The target, Pirin from Pseudomonadota (this sequence may be one domain of it): MEKMIHIVHRASRGGATDQVEQNRMVVAPRDFPGQSPFLLLMEDWFRAPGGFATHPHRGFETVTLVLEGAIEHRDHTGSHGVLHAGDVQWMTAGGGVLHSELPHGEALAHTLQLWLNLPAVRKMTPARYRDQRLADTPVWRAPGVEVRVYAGQAGTGAQAVDQAHSSLWPLHLLDIRLAPGAAWQQTLPARFRGFAYVLEGSGVAGGEPTRVSATDAAWFEPGDVDVGADATDTLTLRAGDESMRVIVYAGVPIDEPVAAYGPFVMNTMSEVQRAYADFHAGRLTDPASGQS
The starting binder, an 89-residue minibinder: GLTPEERRKFIERFVKLMFEEFEEYLEDEGKEVITQQDLQAVFLAFYAKHMKYDDLGYAFWLFLDSYGLDSFTLEELEEILEEFKEYMQ

In silico complex, binder last:
Amino acid sequence: MEKMIHIVHRASRGGATDQVEQNRMVVAPRDFPGQSPFLLLMEDWFRAPGGFATHPHRGFETVTLVLEGAIEHRDHTGSHGVLHAGDVQWMTAGGGVLHSELPHGEALAHTLQLWLNLPAVRKMTPARYRDQRLADTPVWRAPGVEVRVYAGQAGTGAQAVDQAHSSLWPLHLLDIRLAPGAAWQQTLPARFRGFAYVLEGSGVAGGEPTRVSATDAAWFEPGDVDVGADATDTLTLRAGDESMRVIVYAGVPIDEPVAAYGPFVMNTMSEVQRAYADFHAGRLTDPASGQS
Amino acid sequence: GLTPEERRKFIERFVKLMFEEFEEYLEDEGKEVITQQDLQAVFLAFYAKHMKYDDLGYAFWLFLDSYGLDSFTLEELEEILEEFKEYMQ
Repeated sequence: MEKMIHIVHRASRGGATDQVEQNRMVVAPRDFPGQSPFLLLMEDWFRAPGGFATHPHRGFETVTLVLEGAIEHRDHTGSHGVLHAGDVQWMTAGGGVLHSELPHGEALAHTLQLWLNLPAVRKMTPARYRDQRLADTPVWRAPGVEVRVYAGQAGTGAQAVDQAHSSLWPLHLLDIRLAPGAAWQQTLPARFRGFAYVLEGSGVAGGEPTRVSATDAAWFEPGDVDVGADATDTLTLRAGDESMRVIVYAGVPIDEPVAAYGPFVMNTMSEVQRAYADFHAGRLTDPASGQS
Repeated sequence: GLTPEERRKFIERFVKLMFEEFEEYLEDEGKEVITQQDLQAVFLAFYAKHMKYDDLGYAFWLFLDSYGLDSFTLEELEEILEEFKEYMQ
């Protein structure tokens, strides 16, 4: 079956903040059930003295793709890493994390950070992260088509590539580059909701097809799962007169209430208030806080 | 710590940024009022953009909650932000 584009949101607003030289909210929080499992997707451009000083999270995961430059991560466990262009950090905040994300070196860092929700039974999971290197990320290639698979699959038969997601919650993440006029059919699980973010260029997406251009996020819904839990759909992409680069995010919707404030995303406001109490008391990252 | 003047400027900047976030949200969503569910979306977006103001944001959220209203117009939010600014002095 084909994924159809039911709505396109253009990410046209952005500006400087105290943290970054420019941002763009690619997926804005607005309708948590309708955008589940995605809470937000932020595109940022920053260099020193900007960046994201030590801050808390609870109840969800972040997935940070470095597009240009480099960033440095440090967390409360003493873990430390540097991510360069093409690297992805997978972080489960779970029951609590304190971490920073600062520019590394002098180049302007350009990043996409997804906030990926977790179901209630997983929200207090111990924090973890994994750095995924560009060099270890499989790429499927054909004339006019390059698919970098951070999570998911590309191609068929002996030339197929795949990569398991490193998030706790199921996610496909693909960086797709199309030469002018080139087309690609991306296989996705039918049960996944997602969007195609046009990072560069223009073309069409979906079975209609729908016209898209840079800064558009083109959304598709879960398909018919009555044909089986392993059913797949196809997302069609075609570049126009110039090349097109698309980042595809797709994941399993979570049918649970969202209660959110600041860095905490839980199921009830009482749980959010407790996260603040734990944070202010210095207990957010205490292993015992996750058990009560 | 902050001098009284530095603290006043920090609070004034928070109020300006928070008002701009409400204004932007209403424009983008084509809405005239901010419901309780909308507040969650606005405060999440605000944190993602302006994390150093999170303590003021949390205090303001509690301040808003004290009004017991189901929804707010932009004019009401502006007035409440001005009251919050004085309260935090």

The binder covers a patch of Pirin with a greasy middle and a polar rim. In the middle lie the target's Met25, Pro29, Phe32, Leu40, Met42, Trp115 and the strand Ala259-Ala260-Tyr261. Around them sit Asp18, Gln19, Arg30, Tyr276 and His280. Binder helix 2 (Gln40 to Lys49) crosses the middle, helix 3 (Met51 to Trp61) runs beside it, and helix 1 reaches the rim through Arg13 and Glu29. Every structure and every binding effect described here was computed; none was measured.

Trial 1 was Glu24→Val/Leu44→Ile. Glu24, on helix 1, had no lasting contact with the target, while Leu44, mid-helix 2, sat against target Pro29, Phe32, Leu40 and Trp115. Computed binding was essentially unchanged, so the start remained the best design so far. Val24 still touched nothing. Ile44 kept Pro29, Phe32 and Trp115 and exchanged Leu40 for Ala260, probably because it is a greasy side chain of the same size.

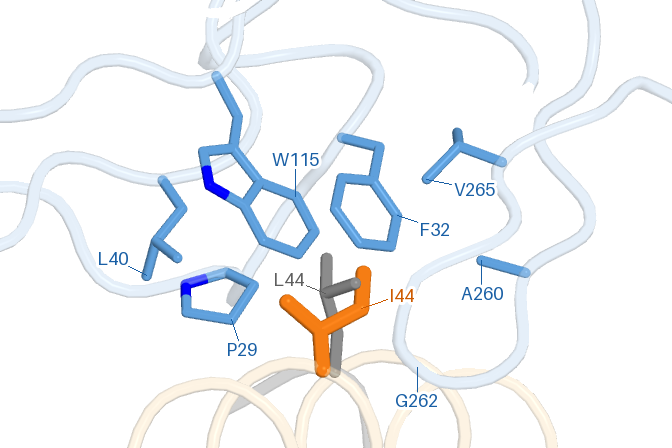
Close-up of Leu44→Ile, old side chain gray and new one orange, with target residues including Pro29, Leu40, Trp115 and Ala260 in blue. These views use one predicted model apiece and draw its polar contacts as dashes; a bond that most other predictions lack is treated as absent in the text.

Trial 2 was Ala48→Leu/Asp55→Glu. Binder Ala48 offered only a backbone hydrogen bond to target Gln19, and Asp55, on helix 3, hydrogen-bonded to target His280. Predicted affinity stayed level, and neither replacement was kept. Leu48 held the backbone bond and added contact with Leu40, Met42 and Trp115, while Glu55 kept His280. Nearby, though, Leu44 lost Phe32 and Ala45 lost Pro29, which may have offset the larger side chain's gains.

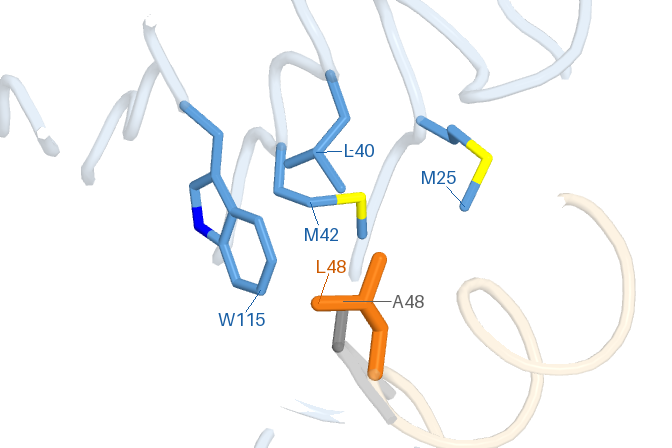
Close-up of Ala48→Leu, with target residues Met25, Leu40, Met42 and Trp115.

Trial 3 was Met51→Pro/Tyr58→Phe, both on helix 3. Met51 made a backbone hydrogen bond to target Gln19 and lay against Gln19, Phe52 and His55. Tyr58 touched target Tyr261, Tyr276 and His280 and had a backbone bond to Tyr261. The pair was predicted to weaken binding, so it was dropped. Pro51 lost both contacts with Gln19, and Phe58, lacking the hydroxyl, lost His280. Proline has no backbone hydrogen to share, which may explain the missing bond, but the trial can't separate the two replacements.

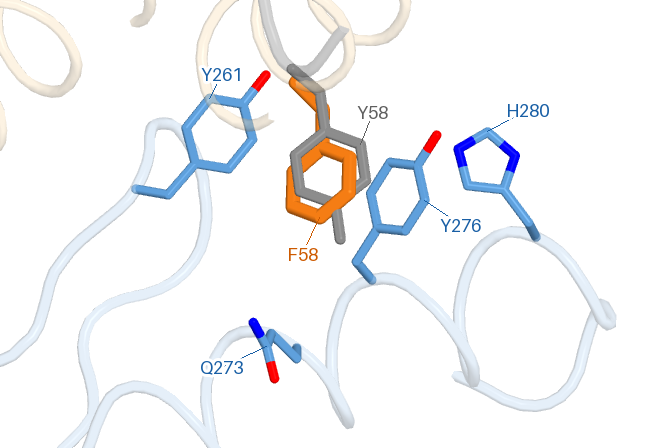
Close-up of Tyr58→Phe, with target residues Tyr261, Gln273, Tyr276 and His280.

Trial 4 was Glu27→Lys/Ala41→Ile. Glu27 faced no target residue steadily; Ala41, near the start of helix 2, rested on target Pro29. The result was expected to be a weaker binder, and the start stayed in place. Ile41 actually gained Arg30 beside Pro29, and Lys27 made no contact. Meanwhile Glu29 lost its packing against Arg30 and Ala45 its contact with Pro29. Those losses may matter, but the contacts don't settle the cause.

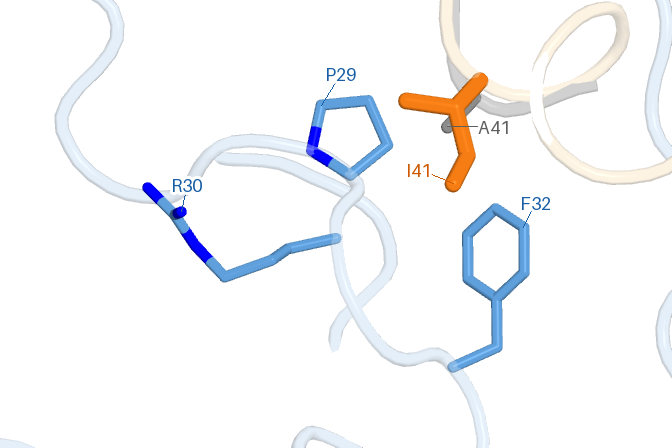
Close-up of Ala41→Ile, with target residues Pro29, Arg30 and Phe32.

Trial 5 was Ala41→Phe/Phe43→Gly. Ala41 touched only target Pro29, and Phe43, two residues along, lay on target Tyr261. Here the modelled interaction got stronger, and both replacements were carried forward in a new best design so far. Phe41 spread over Pro29, Arg30, Asp31 and Phe32, while Gly43 kept only faint contact with Tyr261 and Gly262. The broad aromatic ring at 41 probably helped by covering more surface, though the share due to Gly43 is unknown.

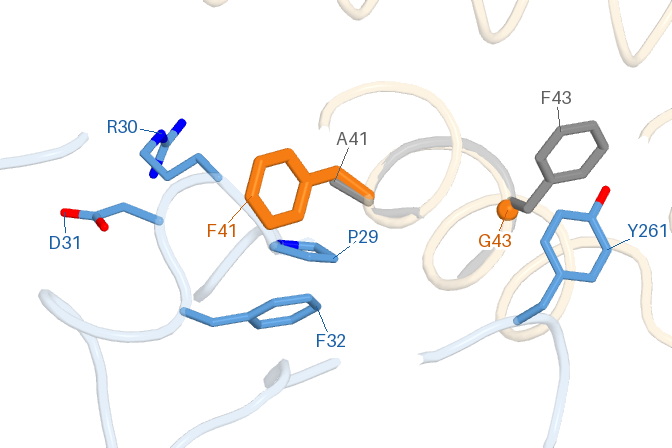
Close-up of Ala41→Phe/Phe43→Gly, with target residues Pro29, Arg30, Asp31, Phe32 and Tyr261.

Trial 6 was Phe41→Pro/Leu44→Val. Phe41 covered the target's Pro29 to Phe32 stretch, and Leu44 touched Pro29, Phe32, Leu40 and Trp115. Computed binding neither rose nor fell noticeably, and the best design so far stood. Pro41 held on to Pro29 and Arg30 only. Val44 kept Pro29 and Trp115 and picked up Ala260. Given how much contact vanished at 41, the contacts alone don't explain so small an effect.

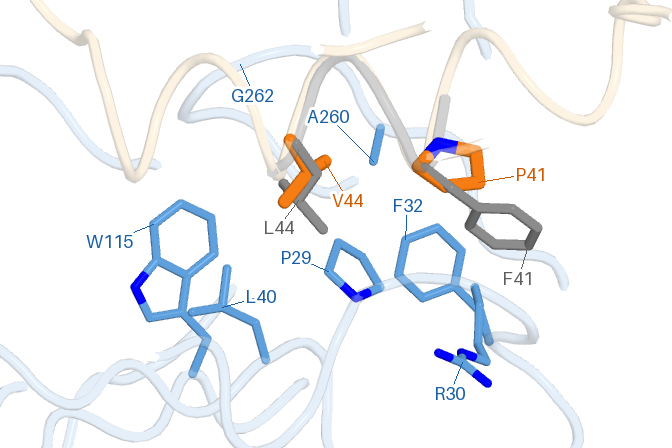
Close-up of Leu44→Val and Phe41→Pro, with target residues including Pro29, Phe32, Trp115 and Ala260.

Trial 7 was Glu29→Gln/Met51→Phe. Glu29, on helix 1, formed a salt bridge with target Arg30 and packed against it; Met51 held Gln19 through its backbone and touched Gln19, Phe52 and His55. The predicted strength was about the same, so nothing changed. Gln29, having no charge, lost the salt bridge but still lay on Arg30. Phe51 kept all of Met51's contacts and added target Ala53, as a larger greasy side chain might.

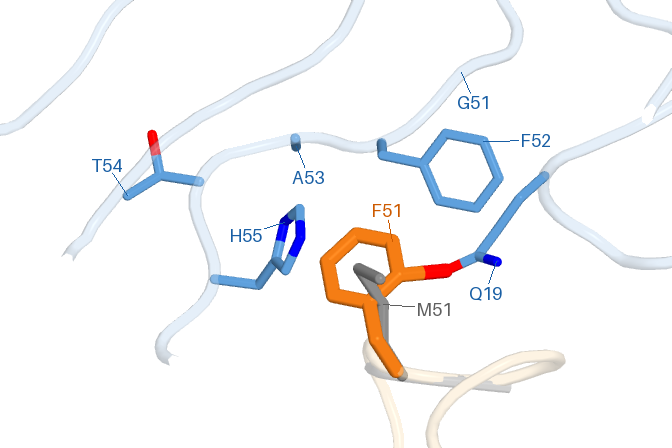
Close-up of Met51→Phe, with target residues including Gln19, Phe52, Ala53 and His55.

Trial 8 was Gly43→Ser/Lys49→Glu. Gly43 only grazed target Tyr261 and Gly262. Lys49, at the end of helix 2, had a backbone bond to Gln19 and lay against Met42. Again the model saw no real difference, and the replacements were not adopted. Ser43 touched Tyr261 and hydrogen-bonded to the backbone of Gly262; Glu49 kept the backbone bond and moved from Met42 to Met25. Swapping the charge probably cost little because Lys49 had no charged partner on the target.

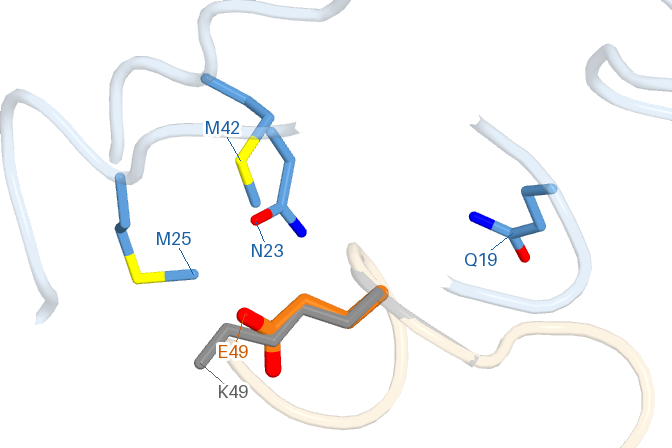
Close-up of Lys49→Glu, with target residues Gln19, Asn23, Met25 and Met42.

Trial 9 was Glu29→Asn/Leu44→Phe. Glu29 again had its salt bridge with target Arg30, and Leu44 its greasy pocket of Pro29, Phe32, Leu40 and Trp115. Predicted affinity was lower, and the best design so far was retained. Phe44 touched more than Leu44 had, adding Leu39, Ala260 and Val265, so lost contact at 44 is not the explanation. Asn29, shorter and uncharged, scarcely reached Arg30, which may account for part of the drop.

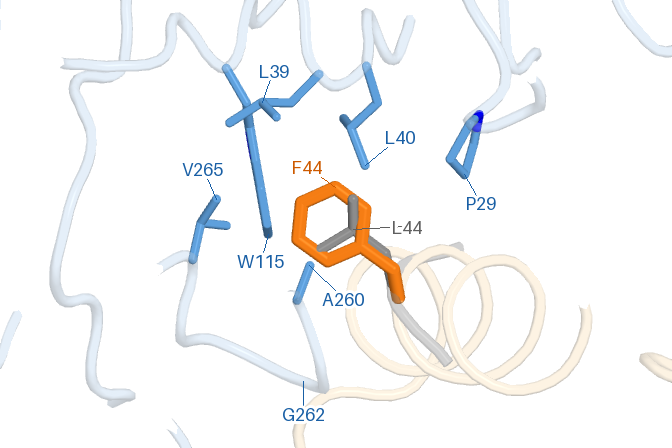
Close-up of Leu44→Phe, with target residues including Pro29, Leu40, Trp115, Ala260 and Val265.

Trial 10 was Phe41→Tyr/Met51→Lys. Phe41 lay across target Pro29, Arg30, Asp31 and Phe32, and Met51 sat by Gln19, Phe52 and His55. The modelled interaction was practically as strong as before, with no update. Tyr41 kept all four neighbors and gained a hydrogen bond to the backbone of Phe32, presumably through its hydroxyl. Lys51 kept its backbone bond, Phe52 and His55. Ala48 and Lys49, however, lost their backbone bonds to Gln19.

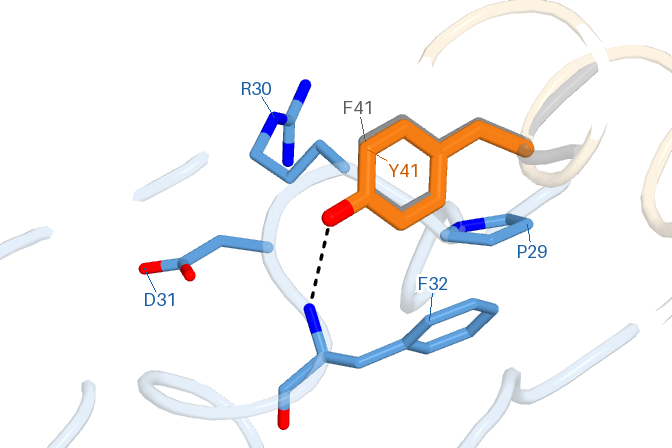
Close-up of Phe41→Tyr, with target residues Pro29, Arg30, Asp31 and Phe32.

Trial 11 was Gln40→Glu/Met51→Leu. Gln40, at the start of helix 2, touched target Ala259 and hydrogen-bonded to the backbone of Ala260; Met51 had its usual contacts with Gln19, Phe52 and His55. Computed binding held steady, leaving the best design so far as it was. Glu40 kept the hydrogen bond and lay against Ala260 and Met269. Leu51 reproduced every Met51 contact, as expected of a greasy side chain of similar size.

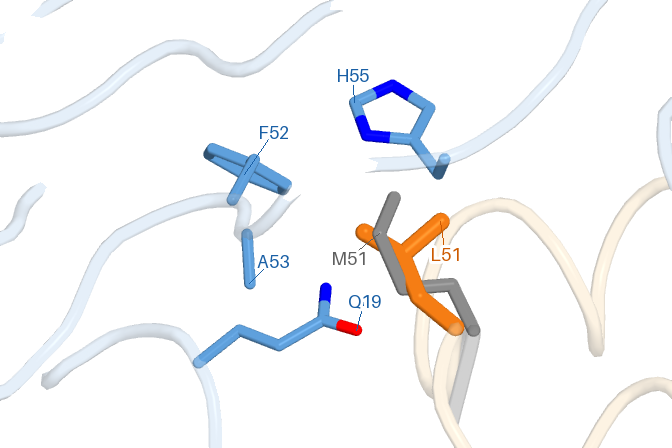
Close-up of Met51→Leu, with target residues Gln19, Phe52, Ala53 and His55.

Trial 12 was Gln40→Leu/Lys52→Arg. Gln40 made the same side-chain bond to the backbone of target Ala260, and Lys52, on helix 3, paired with target Asp18. This version was expected to be a weaker binder and was set aside. Leu40 touched only Met269; with no polar group, it could not replace the bond to Ala260, a likely reason for the loss. Arg52 kept the salt bridge, although its packing against Asp18 went.

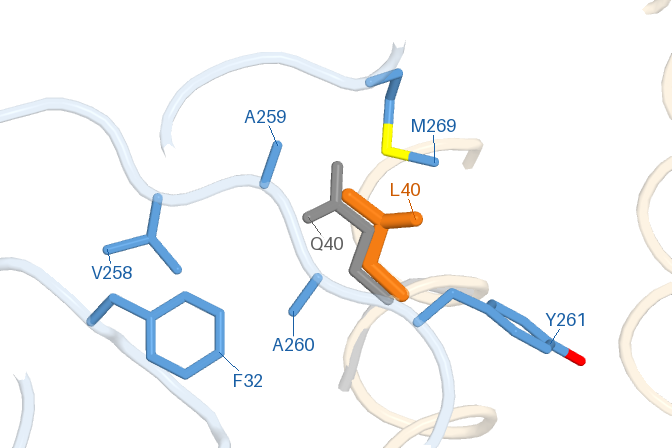
Close-up of Gln40→Leu, with target residues including Ala259, Ala260, Tyr261 and Met269.

Trial 13 was Phe41→Pro/Met51→Pro. Phe41 covered target Pro29 through Phe32; Met51 joined Gln19 through its backbone and lay on Phe52 and His55. Computed binding went down, and neither proline was kept. Pro41 touched Pro29 alone, and Pro51 kept Phe52 and His55 but nothing of Gln19. Ala48 and Lys49 lost their backbone bonds to Gln19 too. Proline fits poorly within a helix, so local disturbance is a plausible cause.

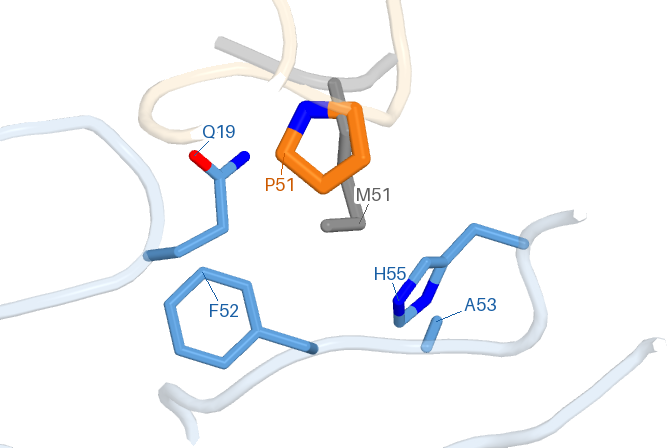
Close-up of Met51→Pro, with target residues Gln19, Phe52, Ala53 and His55.

Trial 14 was Leu44→Val/Trp61→Tyr. Leu44 filled the space by target Pro29, Phe32, Leu40 and Trp115, and Trp61, late in helix 3, lay on Tyr261 and Met269. The pair was predicted to strengthen binding and became the best design so far. Val44 touched Pro29, Trp115, Ala260 and Tyr261, while Tyr61 kept both of Trp61's contacts. The smaller side chains may simply fit more comfortably, but which one mattered can't be told.

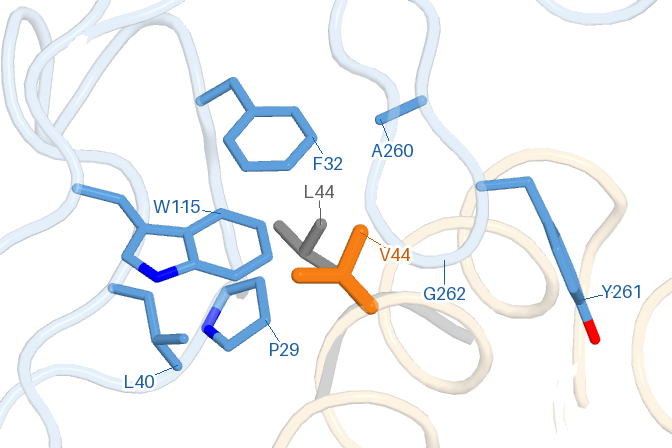
Close-up of Leu44→Val, with target residues including Pro29, Trp115, Ala260 and Tyr261.

Trial 15 was Lys49→Gln/Asp55→Arg. Lys49 brushed lightly against target Thr17, Gln19, Asn23 and Met25, and Asp55 hydrogen-bonded to His280 and lay against it. Predicted affinity barely shifted, and the best design so far was left alone. Gln49 settled on Met25. Arg55 still touched His280 but lost the hydrogen bond, and Met51 lost its packing on Gln19. A new hydrogen bond from binder Asp28 to target Ser12 may have compensated.

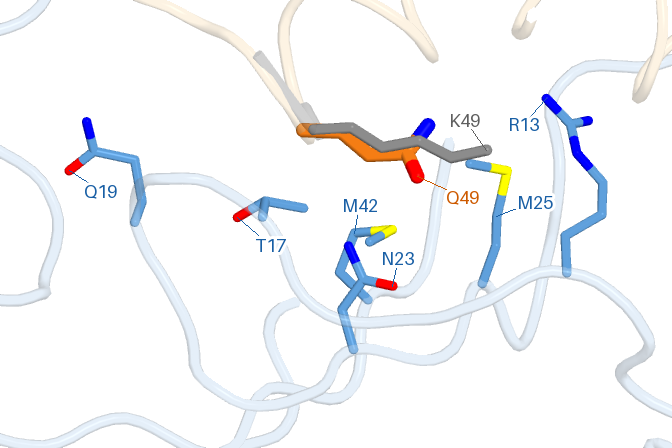
Close-up of Lys49→Gln, with target residues including Thr17, Gln19, Asn23 and Met25.

The overall best was therefore the design from trial 14, carrying Phe41, Gly43, Val44 and Tyr61, and predicted to bind more strongly than the start: GLTPEERRKFIERFVKLMFEEFEEYLEDEGKEVITQQDLQFVGVAFYAKHMKYDDLGYAFYLFLDSYGLDSFTLEELEEILEEFKEYMQ

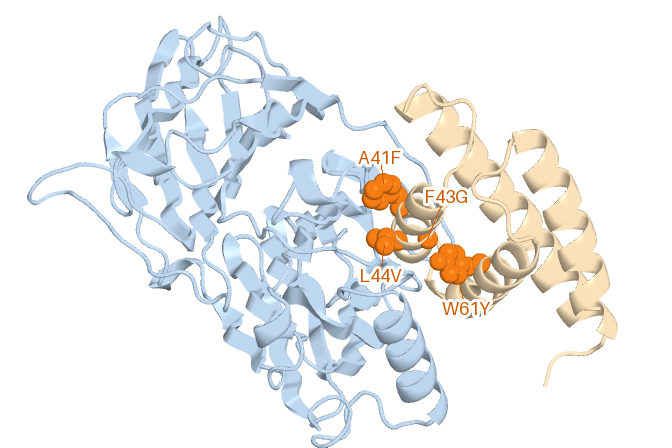
The whole final complex, target pale blue and binder pale orange, with the side chains that differ from the start as orange spheres.

What the predictions favor for this target is a greasy helix 2 flanked by polar contacts. Position 41 favors a broad aromatic over the target's Pro29 to Phe32; Phe came in with a gain and Tyr held level, while Ile appeared in a losing pair and Pro gave mixed results. Position 44 wants a compact greasy side chain: Val and Ile were tolerated or better, whereas Phe came with a loss, though alongside Asn29. At 40, keep a side chain able to hydrogen-bond to the backbone of Ala260, as Gln and Glu do and Leu cannot. At 61, an aromatic against Tyr261 and Met269 is suitable, with Tyr part of a winning pair.

Position 51 accepted Met, Leu, Phe and even Lys, but both trials with Pro lost, so avoid proline there. At 29, Glu or Gln can lie on Arg30; shorter Asn looks riskier. Positions 49 and 55 tolerated changes of charge, making them places to adjust other properties. Keeping Lys52 opposite Asp18 and Tyr58 near Tyr276 is sensible, but neither was tested alone. Since every trial paired two replacements, the next useful step would be to test them singly.